# Mutating an antibody Fv against a 4Fe-4S ferredoxin-type protein

The target is a 4Fe-4S ferredoxin-type domain-containing protein from Candidatus Schekmanbacteria: MEAIPVKQTQIAILEDNCVGCGECVKYCPMSVFEVVNRKAVPIDQDICLECGTCIRNCPEKAIRIAGLDEEGITIKEQSHITH

The starting antibody Fv is: VH: QVQLPESGPRLVKPSETLSLTCSVSGESSLFRRYNWTWIRQHPGKGLEWIGNIIGNRFTNYSPSLKTRLTISIDTSKNQFYLRLNSATAADTAVYYCARKGGYRRRKRGSYYLTVVWGQGTTVTVSS VL: DIVMTQSPLSLPVTPGEPASISCRSSQSLLVYNGYNFVDWYLQKPGQSPQLLIYLNSYRASGVPDRFSGSGSGTYFTLKISRVEAEDVGVYYCMQKLYIPHTFGQGTKVEIK

Predicted complex (target, then binder):
């Protein structure tokens, strides 16, 4: 039996934007979200694999994940270029 | 151990509704975090994902079945359901329910994924 | 829908020999942090499917270490290092990154 390392993914819900539609619940392959009081809640950030699917499928653009851009793509430093 | 027996009529006439129940036993609750899934397998063919229900209310349906398909859950009975309207012979298959997602911690720093399948129930759609 | 294409569809094997099954997806299943959202299932004769490999390379509970998954992006391989008689059945890859989730056509493994 092989196990996946826990990753403390930091997920933020922009509550002013979120309307509780549940698209993030439907599309998250790791079942990280639920809807409570008409707002999305990340109920288990430990199992998030940072795929960005929730960001791309949120119609109100209400989800931010540390390390991902607004398109749900990993932010990486460019190779250093010396002048 | 979690078990997921499927039940319902095994013979359905064309144009009628195919209705199945997945009963969940062996654990104390249908927790909102699980992905409760229906999958079918036509005679001599492969597996086809049908749809799911997550968070006890949010559903995804296969586009080919979407207009005829309803998946629902009753947490008080520990059951979830498949209804497929306007059945045709093409709906003849073995139907499986499955519990997907959820994790079990091996230890604080790791987890693993589980999938539990029912034993399957054969539904024939025939005149 | 994401198409999962398996090859071969029929795989006669001799016990003790290695076996390999490939699966190609119509879109990448790799997320940037290195995970590939493909699972492998085995359906033994007369049984429900059972999970073998999740997220491409992680063996499920109770799965012998002769089973391994590899590949990345759009091309994935399930390998059995030494086939045993109990390994017969139909193997399926499945992607779970996109809705609807989709299976490959299956590879029937049988003793020749």
């Amino acid at each position: 039996m092989e196990a996946i390392p826990v990753k403390q993914t930091q997920i933020a819900i922009l509550e002013d934007n979120c309307v509780g539609c549940g698209e993030c619940v439907k599309y998250c392959p790791m079942s990280v979200f639920e809807v409570v009081n008409r707002k999305a809640v990340p109920i288990d950030q430990d199992i998030c694999l940072e795929c960005g699917t929730c960001i791309r499928n949120c119609p109100e653009k209400a989800i931010r994940i540390a390390g991902l851009d607004e398109e749900g793509i990993t932010i990486k430093e460019q190779s250093h270029i010396t002048h | 151990q979690v078990q997921l027996p499927e039940s319902g009529p095994r013979l359905v006439k064309p144009s009628e509704t195919l209705s199945l129940t997945c009963s969940v036993s062996g654990e104390s609750s249908l927790f909102r975090r699980y992905n409760w899934t229906w999958i079918r397998q036509h005679p001599g063919k492969g597996l086809e994902w049908i749809g799911n229900i997550i968070g006890n209310r949010f559903t995804n349906y296969s586009p080919s079945l979407k207009t005829r398909l309803t998946i629902s859950i009753d947490t008080s009975k520990n059951q979830f359901y498949l209804r497929l309207n306007s059945a045709t012979a093409a709906d003849t298959a073995v139907y499986y329910c499955a519990r997907k997602g959820g994790y079990r911690r091996r230890k604080r720093g790791s987890y693993y994924l589980t999938v539990v399948w029912g034993q399957g129930t054969t539904v024939t759609v025939s005149s | 829908d994401i198409v999962m294409t398996q090859s071969p569809l029929s795989l006669p094997v001799t016990p003790g020999e290695p076996a390999s099954i490939s699966c190609r997806s119509s879109q990448s299943l790799l997320v940037y942090n290195g995970y590939n959202f493909v699972d492998w299932y085995l359906q033994k004769p007369g049984q429900s499917p059972q999970l073998l490999i999740y997220l491409n390379s992680y063996r499920a509970s109770g799965v012998p270490d002769r089973f391994s998954g590899s590949g990345s992006g759009t091309y994935f391989t399930l390998k059995i290092s030494r086939v045993e008689a109990e390994d017969v059945g139909v193997y399926y890859c499945m992607q779970k990154l996109y809705i609807p989730h989709t299976f490959g056509q299956g590879t029937k493994v049988e003793i020749k």

Binder residues are marked heavy or light and numbered sequentially along each chain. All structures and binding outcomes here are computed, not measured.

The site includes the target's N-terminal stretch, Met1 to Val6, and a hydrophobic surface around Pro29, Met30, Ile47, Leu49 and Cys51, shared between CDR-H3 and the light chain. CDR-H2 covers target Val25 and Lys26, while binder arginines meet target Glu2, Glu34 and Asp46. Each step mutates the parent, meaning the best design so far.

## Step 1: light Arg59His and Leu97Phe

With histidine in place of light Arg59 and phenylalanine in place of light Leu97, the Fv is predicted to be an inferior binder. Histidine trades a salt bridge and backbone hydrogen bonding with target Glu2 for a bond to the target Met1 backbone. Phenylalanine leaves target Cys51 and only grazes Thr53. Either loss could matter, and the parent stays.

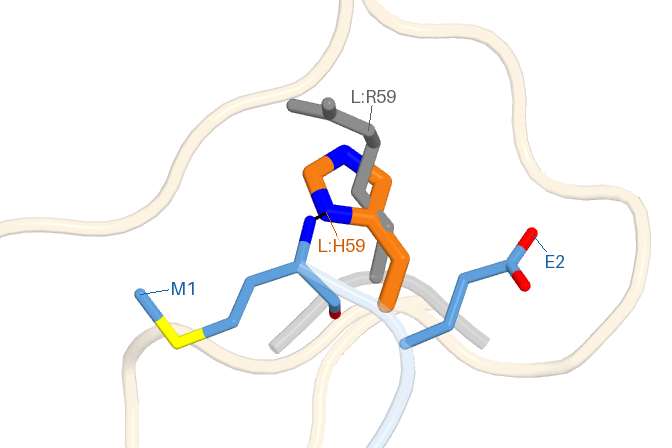
Light Arg59His near target Met1 and Glu2, with the old side chain gray, the new one orange and target residues blue. Dashes in these pictures mark polar contacts in a single prediction; a bond that most other predictions lack is treated as absent in the text.

## Step 2: heavy Ile54Arg, light Phe37Leu

Arginine in place of heavy Ile54 and leucine in place of light Phe37 are predicted to reduce affinity sharply. Arginine hydrogen-bonds to the target backbone at Val25 and Cys28 but gives up packing against Lys26. Leucine keeps target Pro29 while losing Met30, Leu49 and Cys51. The new bonds apparently cannot repay the lost packing, and both mutations are dropped.

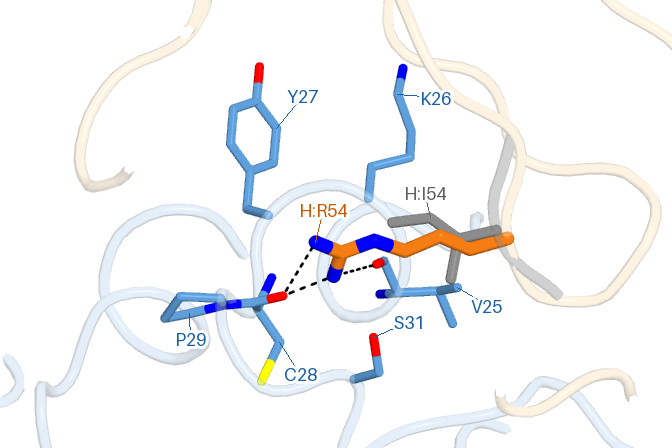
Heavy Ile54Arg beside target Val25, Lys26 and Cys28.

## Step 3: heavy Arg105Asp, light Tyr35Asn

For aspartate in place of heavy Arg105 and asparagine in place of light Tyr35, computed affinity is greatly diminished. No reliable pose emerges, so only the old contacts offer clues. Aspartate may repel target Asp46, the arginine's salt-bridge partner, and asparagine lacks the ring that covers target Ile4 and Leu49. The parent stands.

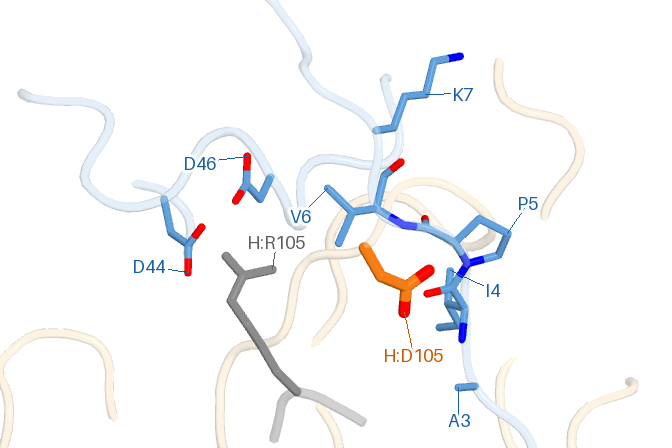
Heavy Arg105Asp laid onto the parent's pose, near target Asp44 and Asp46.

## Step 4: heavy Phe58Leu, light Ser61Phe

With leucine in place of heavy Phe58 and phenylalanine in place of light Ser61, the Fv is expected to bind far less well. Its placement is uncertain. Leucine may not replace the ring lying against target Gly22, Val25, Lys26 and Val35, or the new phenylalanine may crowd target Met1. Neither is kept.

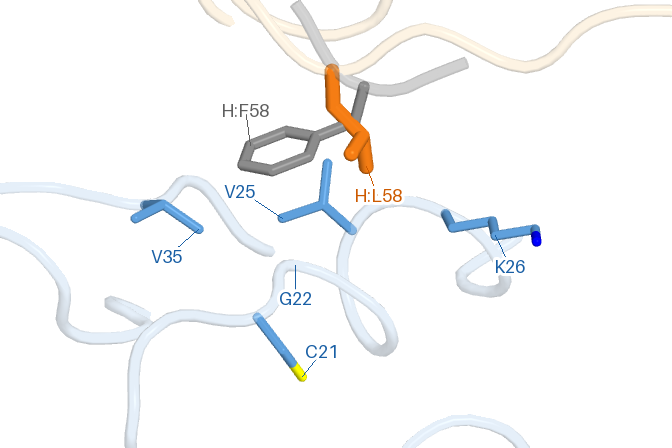
Heavy Phe58Leu with target Gly22, Val25, Lys26 and Val35.

## Step 5: light Val31Arg and Phe37Tyr

Arginine in place of light Val31 and tyrosine in place of light Phe37 are predicted to weaken binding severely. Both original side chains touch target Cys51, but the variant cannot be placed with confidence. A charge or hydroxyl may be costly to bury on this nonpolar surface. The parent remains.

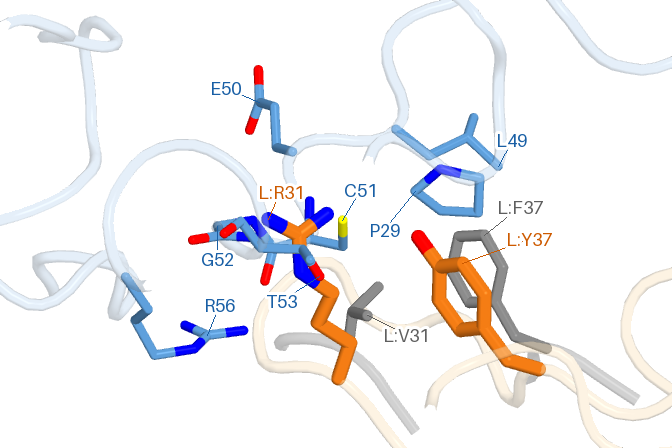
Light Val31Arg and Phe37Tyr laid onto the parent's pose, near target Pro29, Leu49 and Cys51.

## Step 6: heavy Asn56Ser and Tyr111Phe

For serine in place of heavy Asn56 and phenylalanine in place of heavy Tyr111, modelled affinity improves. Heavy position 56 has no lasting target contact either way. Phenylalanine keeps the backbone bond to target Ile4 and the packing against Ile4, Met30 and Ile47, while exchanging Val6 for Leu49. Tyrosine's hydrogen bond to the target Ile47 backbone disappears, suggesting that a purely nonpolar ring serves here. Both mutations carry forward.

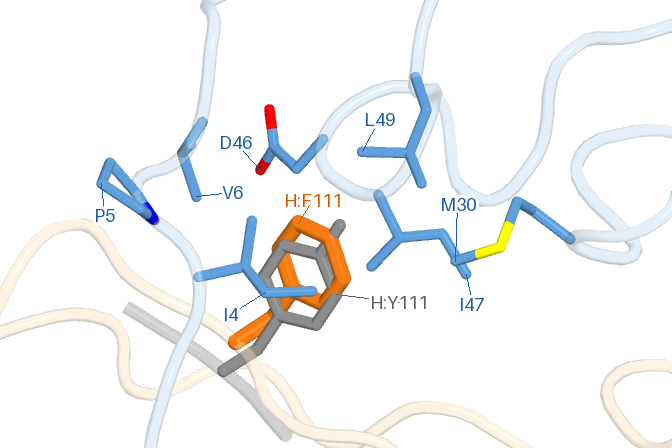
Heavy Tyr111Phe among target Ile4, Met30, Ile47 and Leu49.

## Step 7: heavy Gly102His and Gly109Arg

With histidine in place of heavy Gly102 and arginine in place of heavy Gly109, the Fv is predicted to be a superior binder. Histidine reaches target Asp44 and Ile47, where glycine has no steady contact. Arginine simply retains the backbone bond to target Val6. The added packing may help, as may a stiffer loop with fewer glycines. Both join the parent.

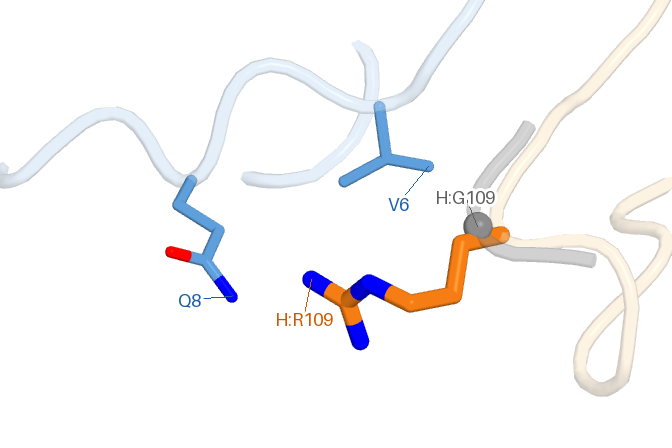
Heavy Gly109Arg beside target Val6 and Gln8.

## Step 8: light Tyr32Met, Ser57Ala, Tyr58Val and Leu97Ile

Methionine, alanine, valine and isoleucine in place of light Tyr32, Ser57, Tyr58 and Leu97, respectively, are predicted to reduce affinity. Methionine adds target Thr74 and isoleucine settles against target Pro29, but alanine loses a faint touch on target Glu2 and valine no longer reaches target Ala3 or Ile4. Light Arg59 also loses its backbone pairing with target Glu2. A looser hold on the N-terminus may outweigh the gains, and the set is discarded.

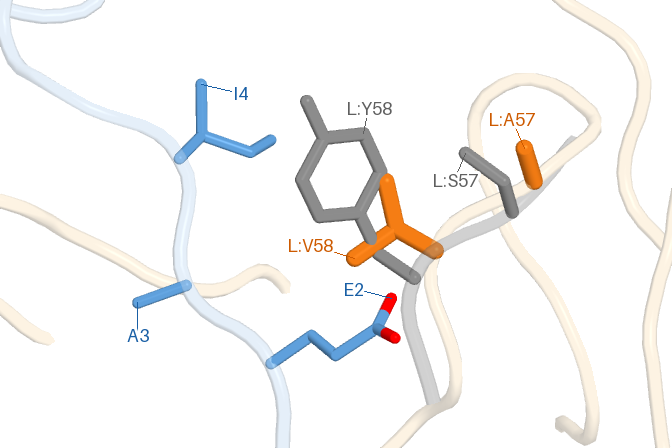
Light Tyr58Val and Ser57Ala with target Glu2, Ala3 and Ile4.

## Step 9: heavy Ile54Leu and Tyr112Arg, light Tyr35Phe and Leu55Asn

For leucine and arginine in place of heavy Ile54 and Tyr112, with phenylalanine and asparagine in place of light Tyr35 and Leu55, computed affinity falls steeply. The new leucine and phenylalanine preserve their predecessors' contacts. Arginine, however, gives up packing on target Met1 and Ala3, and asparagine shifts from target Leu49 to Ile4. These polar replacements are the likelier causes, though neither is tested alone. The parent is unchanged.

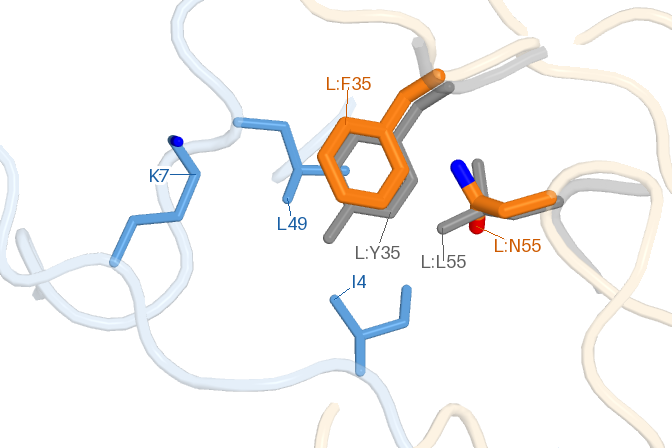
Light Tyr35Phe and Leu55Asn near target Ile4, Lys7 and Leu49.

## Step 10: heavy Tyr103Glu and Ser110His, light Tyr32Arg and Tyr58Arg

With glutamate and histidine in place of heavy Tyr103 and Ser110, and arginines in place of light Tyr32 and Tyr58, the Fv is expected to bind better. Light Arg32 exchanges target Ile73 for a salt bridge to Glu50 and packing along Gly67, Leu68 and Thr74, a plausible fit for a long, positive side chain. Light Arg58 keeps target Glu2 and Ile4 and hydrogen-bonds to the Ala3 backbone. Histidine rests on target Ala3 to Pro5, which serine only brushes, while heavy position 103 has no steady contact before or after. The gain belongs to the group, which carries forward.

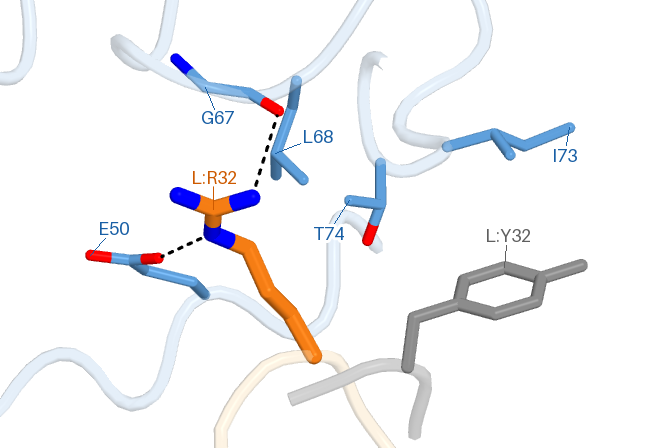
Light Tyr32Arg with target Glu50, Gly67, Leu68, Ile73 and Thr74.

## Step 11: heavy Asn60Arg and Arg108Tyr, light Arg32Tyr and Tyr54Ile

Arginine and tyrosine in place of heavy Asn60 and Arg108, with tyrosine and isoleucine in place of light Arg32 and Tyr54, are predicted to cut affinity greatly. Heavy position 60 loses its bond to the target Lys26 backbone, and light position 32 its salt bridge to target Glu50. Light position 54, in the framework, releases target Glu2 and Ile4. Heavy position 108 has little contact to lose. The losses probably add up, and the parent stays.

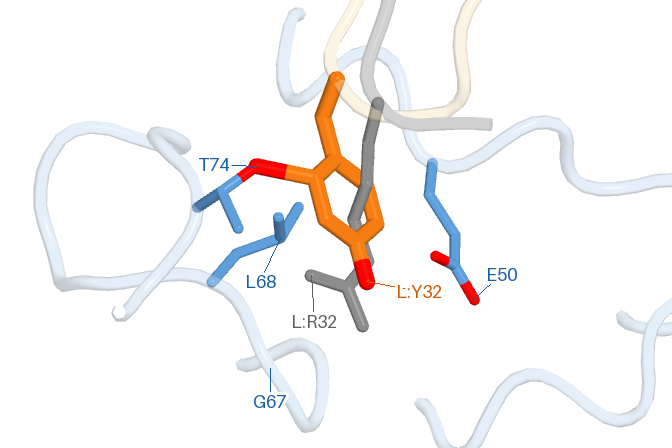
Light Arg32Tyr with target Glu50, Gly67, Leu68 and Thr74.

## Step 12: heavy Asn60Asp and Phe111Pro, light Arg32Pro and Asn33Asp

For aspartates in place of heavy Asn60 and light Asn33, and prolines in place of heavy Phe111 and light Arg32, modelled affinity is much diminished. Without a trustworthy pose, any cause is inferred. The prolines remove the ring and backbone NH facing target Ile4, and the charge paired with target Glu50, which light Asp33 might also repel. None is retained.

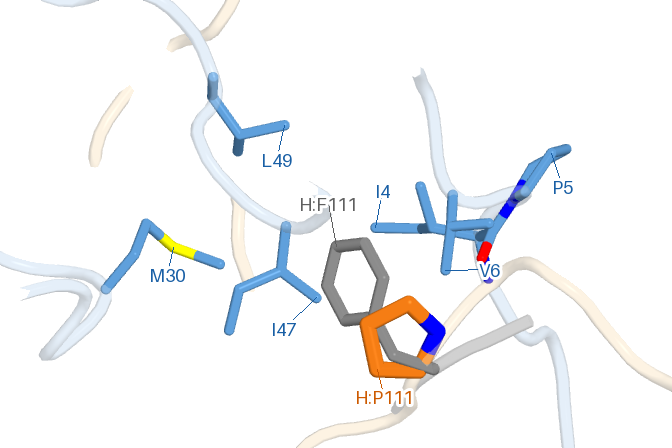
Heavy Phe111Pro laid onto the parent's pose, among target Ile4, Met30 and Ile47.

## Step 13: heavy Arg104Lys and His110Ser

With lysine in place of heavy Arg104 and serine in place of heavy His110, the Fv is predicted to be a roughly equivalent binder. Lysine preserves the salt bridges to target Asp44 and Asp46. Serine only skims target Ala3 to Val6, suggesting that histidine's closer packing is dispensable. The parent is kept.

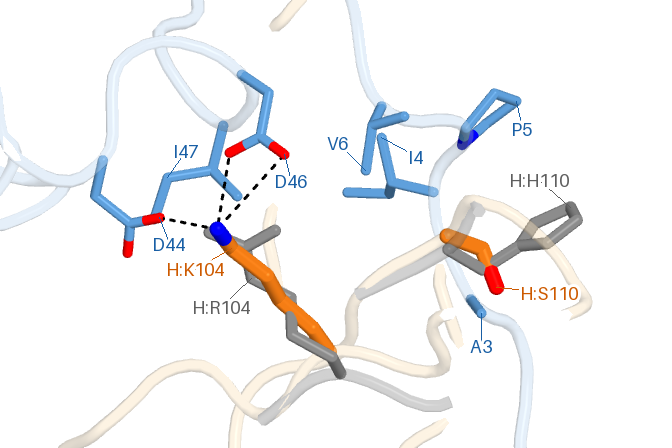
Heavy Arg104Lys and His110Ser with target Ala3 to Val6, Asp44 and Asp46.

## Step 14: heavy Phe111Glu, light Asn33Asp

Glutamate in place of heavy Phe111 and aspartate in place of light Asn33 are predicted to lower affinity drastically. Glutamate keeps target Ile47 but loses Ile4 and Met30, and heavy Arg109 loses its backbone bond to target Val6. Aspartate gives up only glancing contacts. A charge on the hydrophobic patch probably unsettles CDR-H3, and the pair is dropped.

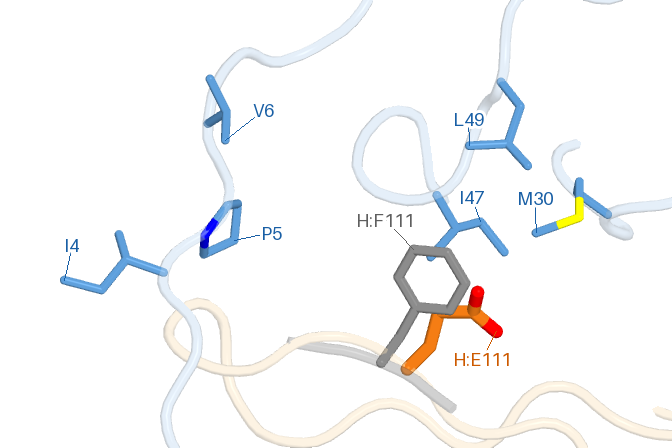
Heavy Phe111Glu among target Ile4, Val6, Met30 and Ile47.

## Step 15: light Phe37Leu and Ser61Gly

For leucine in place of light Phe37 and glycine in place of light Ser61, computed affinity is about the same. Leucine holds target Pro29 and Leu49 but loses Met30 and Cys51, and glycine scarcely reaches target Met1. Light Val31 and Asn33 gain contact with target Leu49, perhaps compensating. This tolerance suggests that the drop in step 2 comes from heavy Arg54 or from that combination. The parent stands.

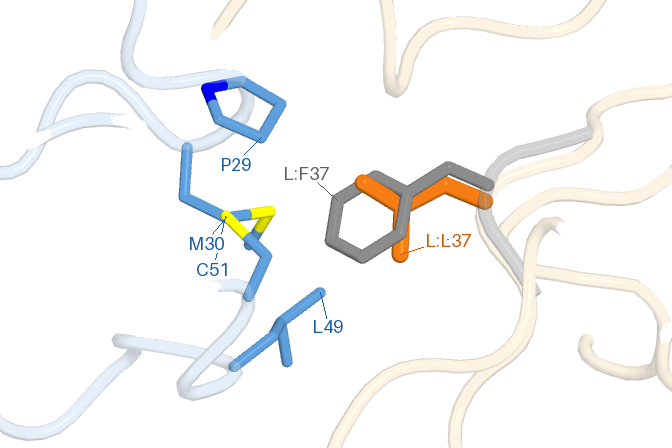
Light Phe37Leu with target Pro29, Met30, Leu49 and Cys51.

## The final design

The best design comes from step 10, includes the mutations of steps 6 and 7, and is predicted to bind far better than the start: VH: QVQLPESGPRLVKPSETLSLTCSVSGESSLFRRYNWTWIRQHPGKGLEWIGNIIGSRFTNYSPSLKTRLTISIDTSKNQFYLRLNSATAADTAVYYCARKGHERRRKRRHFYLTVVWGQGTTVTVSS VL: DIVMTQSPLSLPVTPGEPASISCRSSQSLLVRNGYNFVDWYLQKPGQSPQLLIYLNSRRASGVPDRFSGSGSGTYFTLKISRVEAEDVGVYYCMQKLYIPHTFGQGTKVEIK

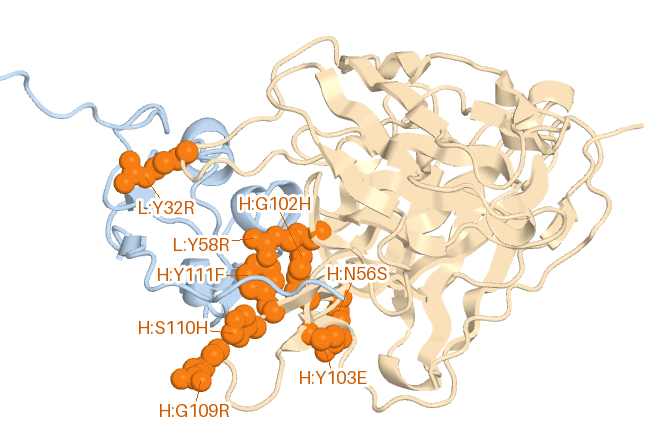
The final complex, with the target pale blue, the binder pale orange and side chains that differ from the start as orange spheres.

## What this target wants from a binder

The predictions favor a nonpolar center: phenylalanine at heavy 111 against target Ile4, Met30 and Ile47, with an aromatic at light 35, leucine at light 55 and phenylalanine or leucine at light 37 around target Leu49. Heavy Ile54 and Phe58 suit target Val25 and Lys26. The target's N-terminus is held by backbone bonds from heavy 109, heavy 111 and light 59, supported by light Tyr54 and a long side chain at light 58.

Around that center, they favor positive charges facing target acids: light Arg59 at Glu2, light Arg32 at Glu50, and arginine or lysine at heavy 104 for Asp44 and Asp46. They disfavor charged or small polar residues on the hydrophobic surface, acids facing target acids, and proline where the backbones pair. Because every step combines mutations, these preferences for single positions remain inferences.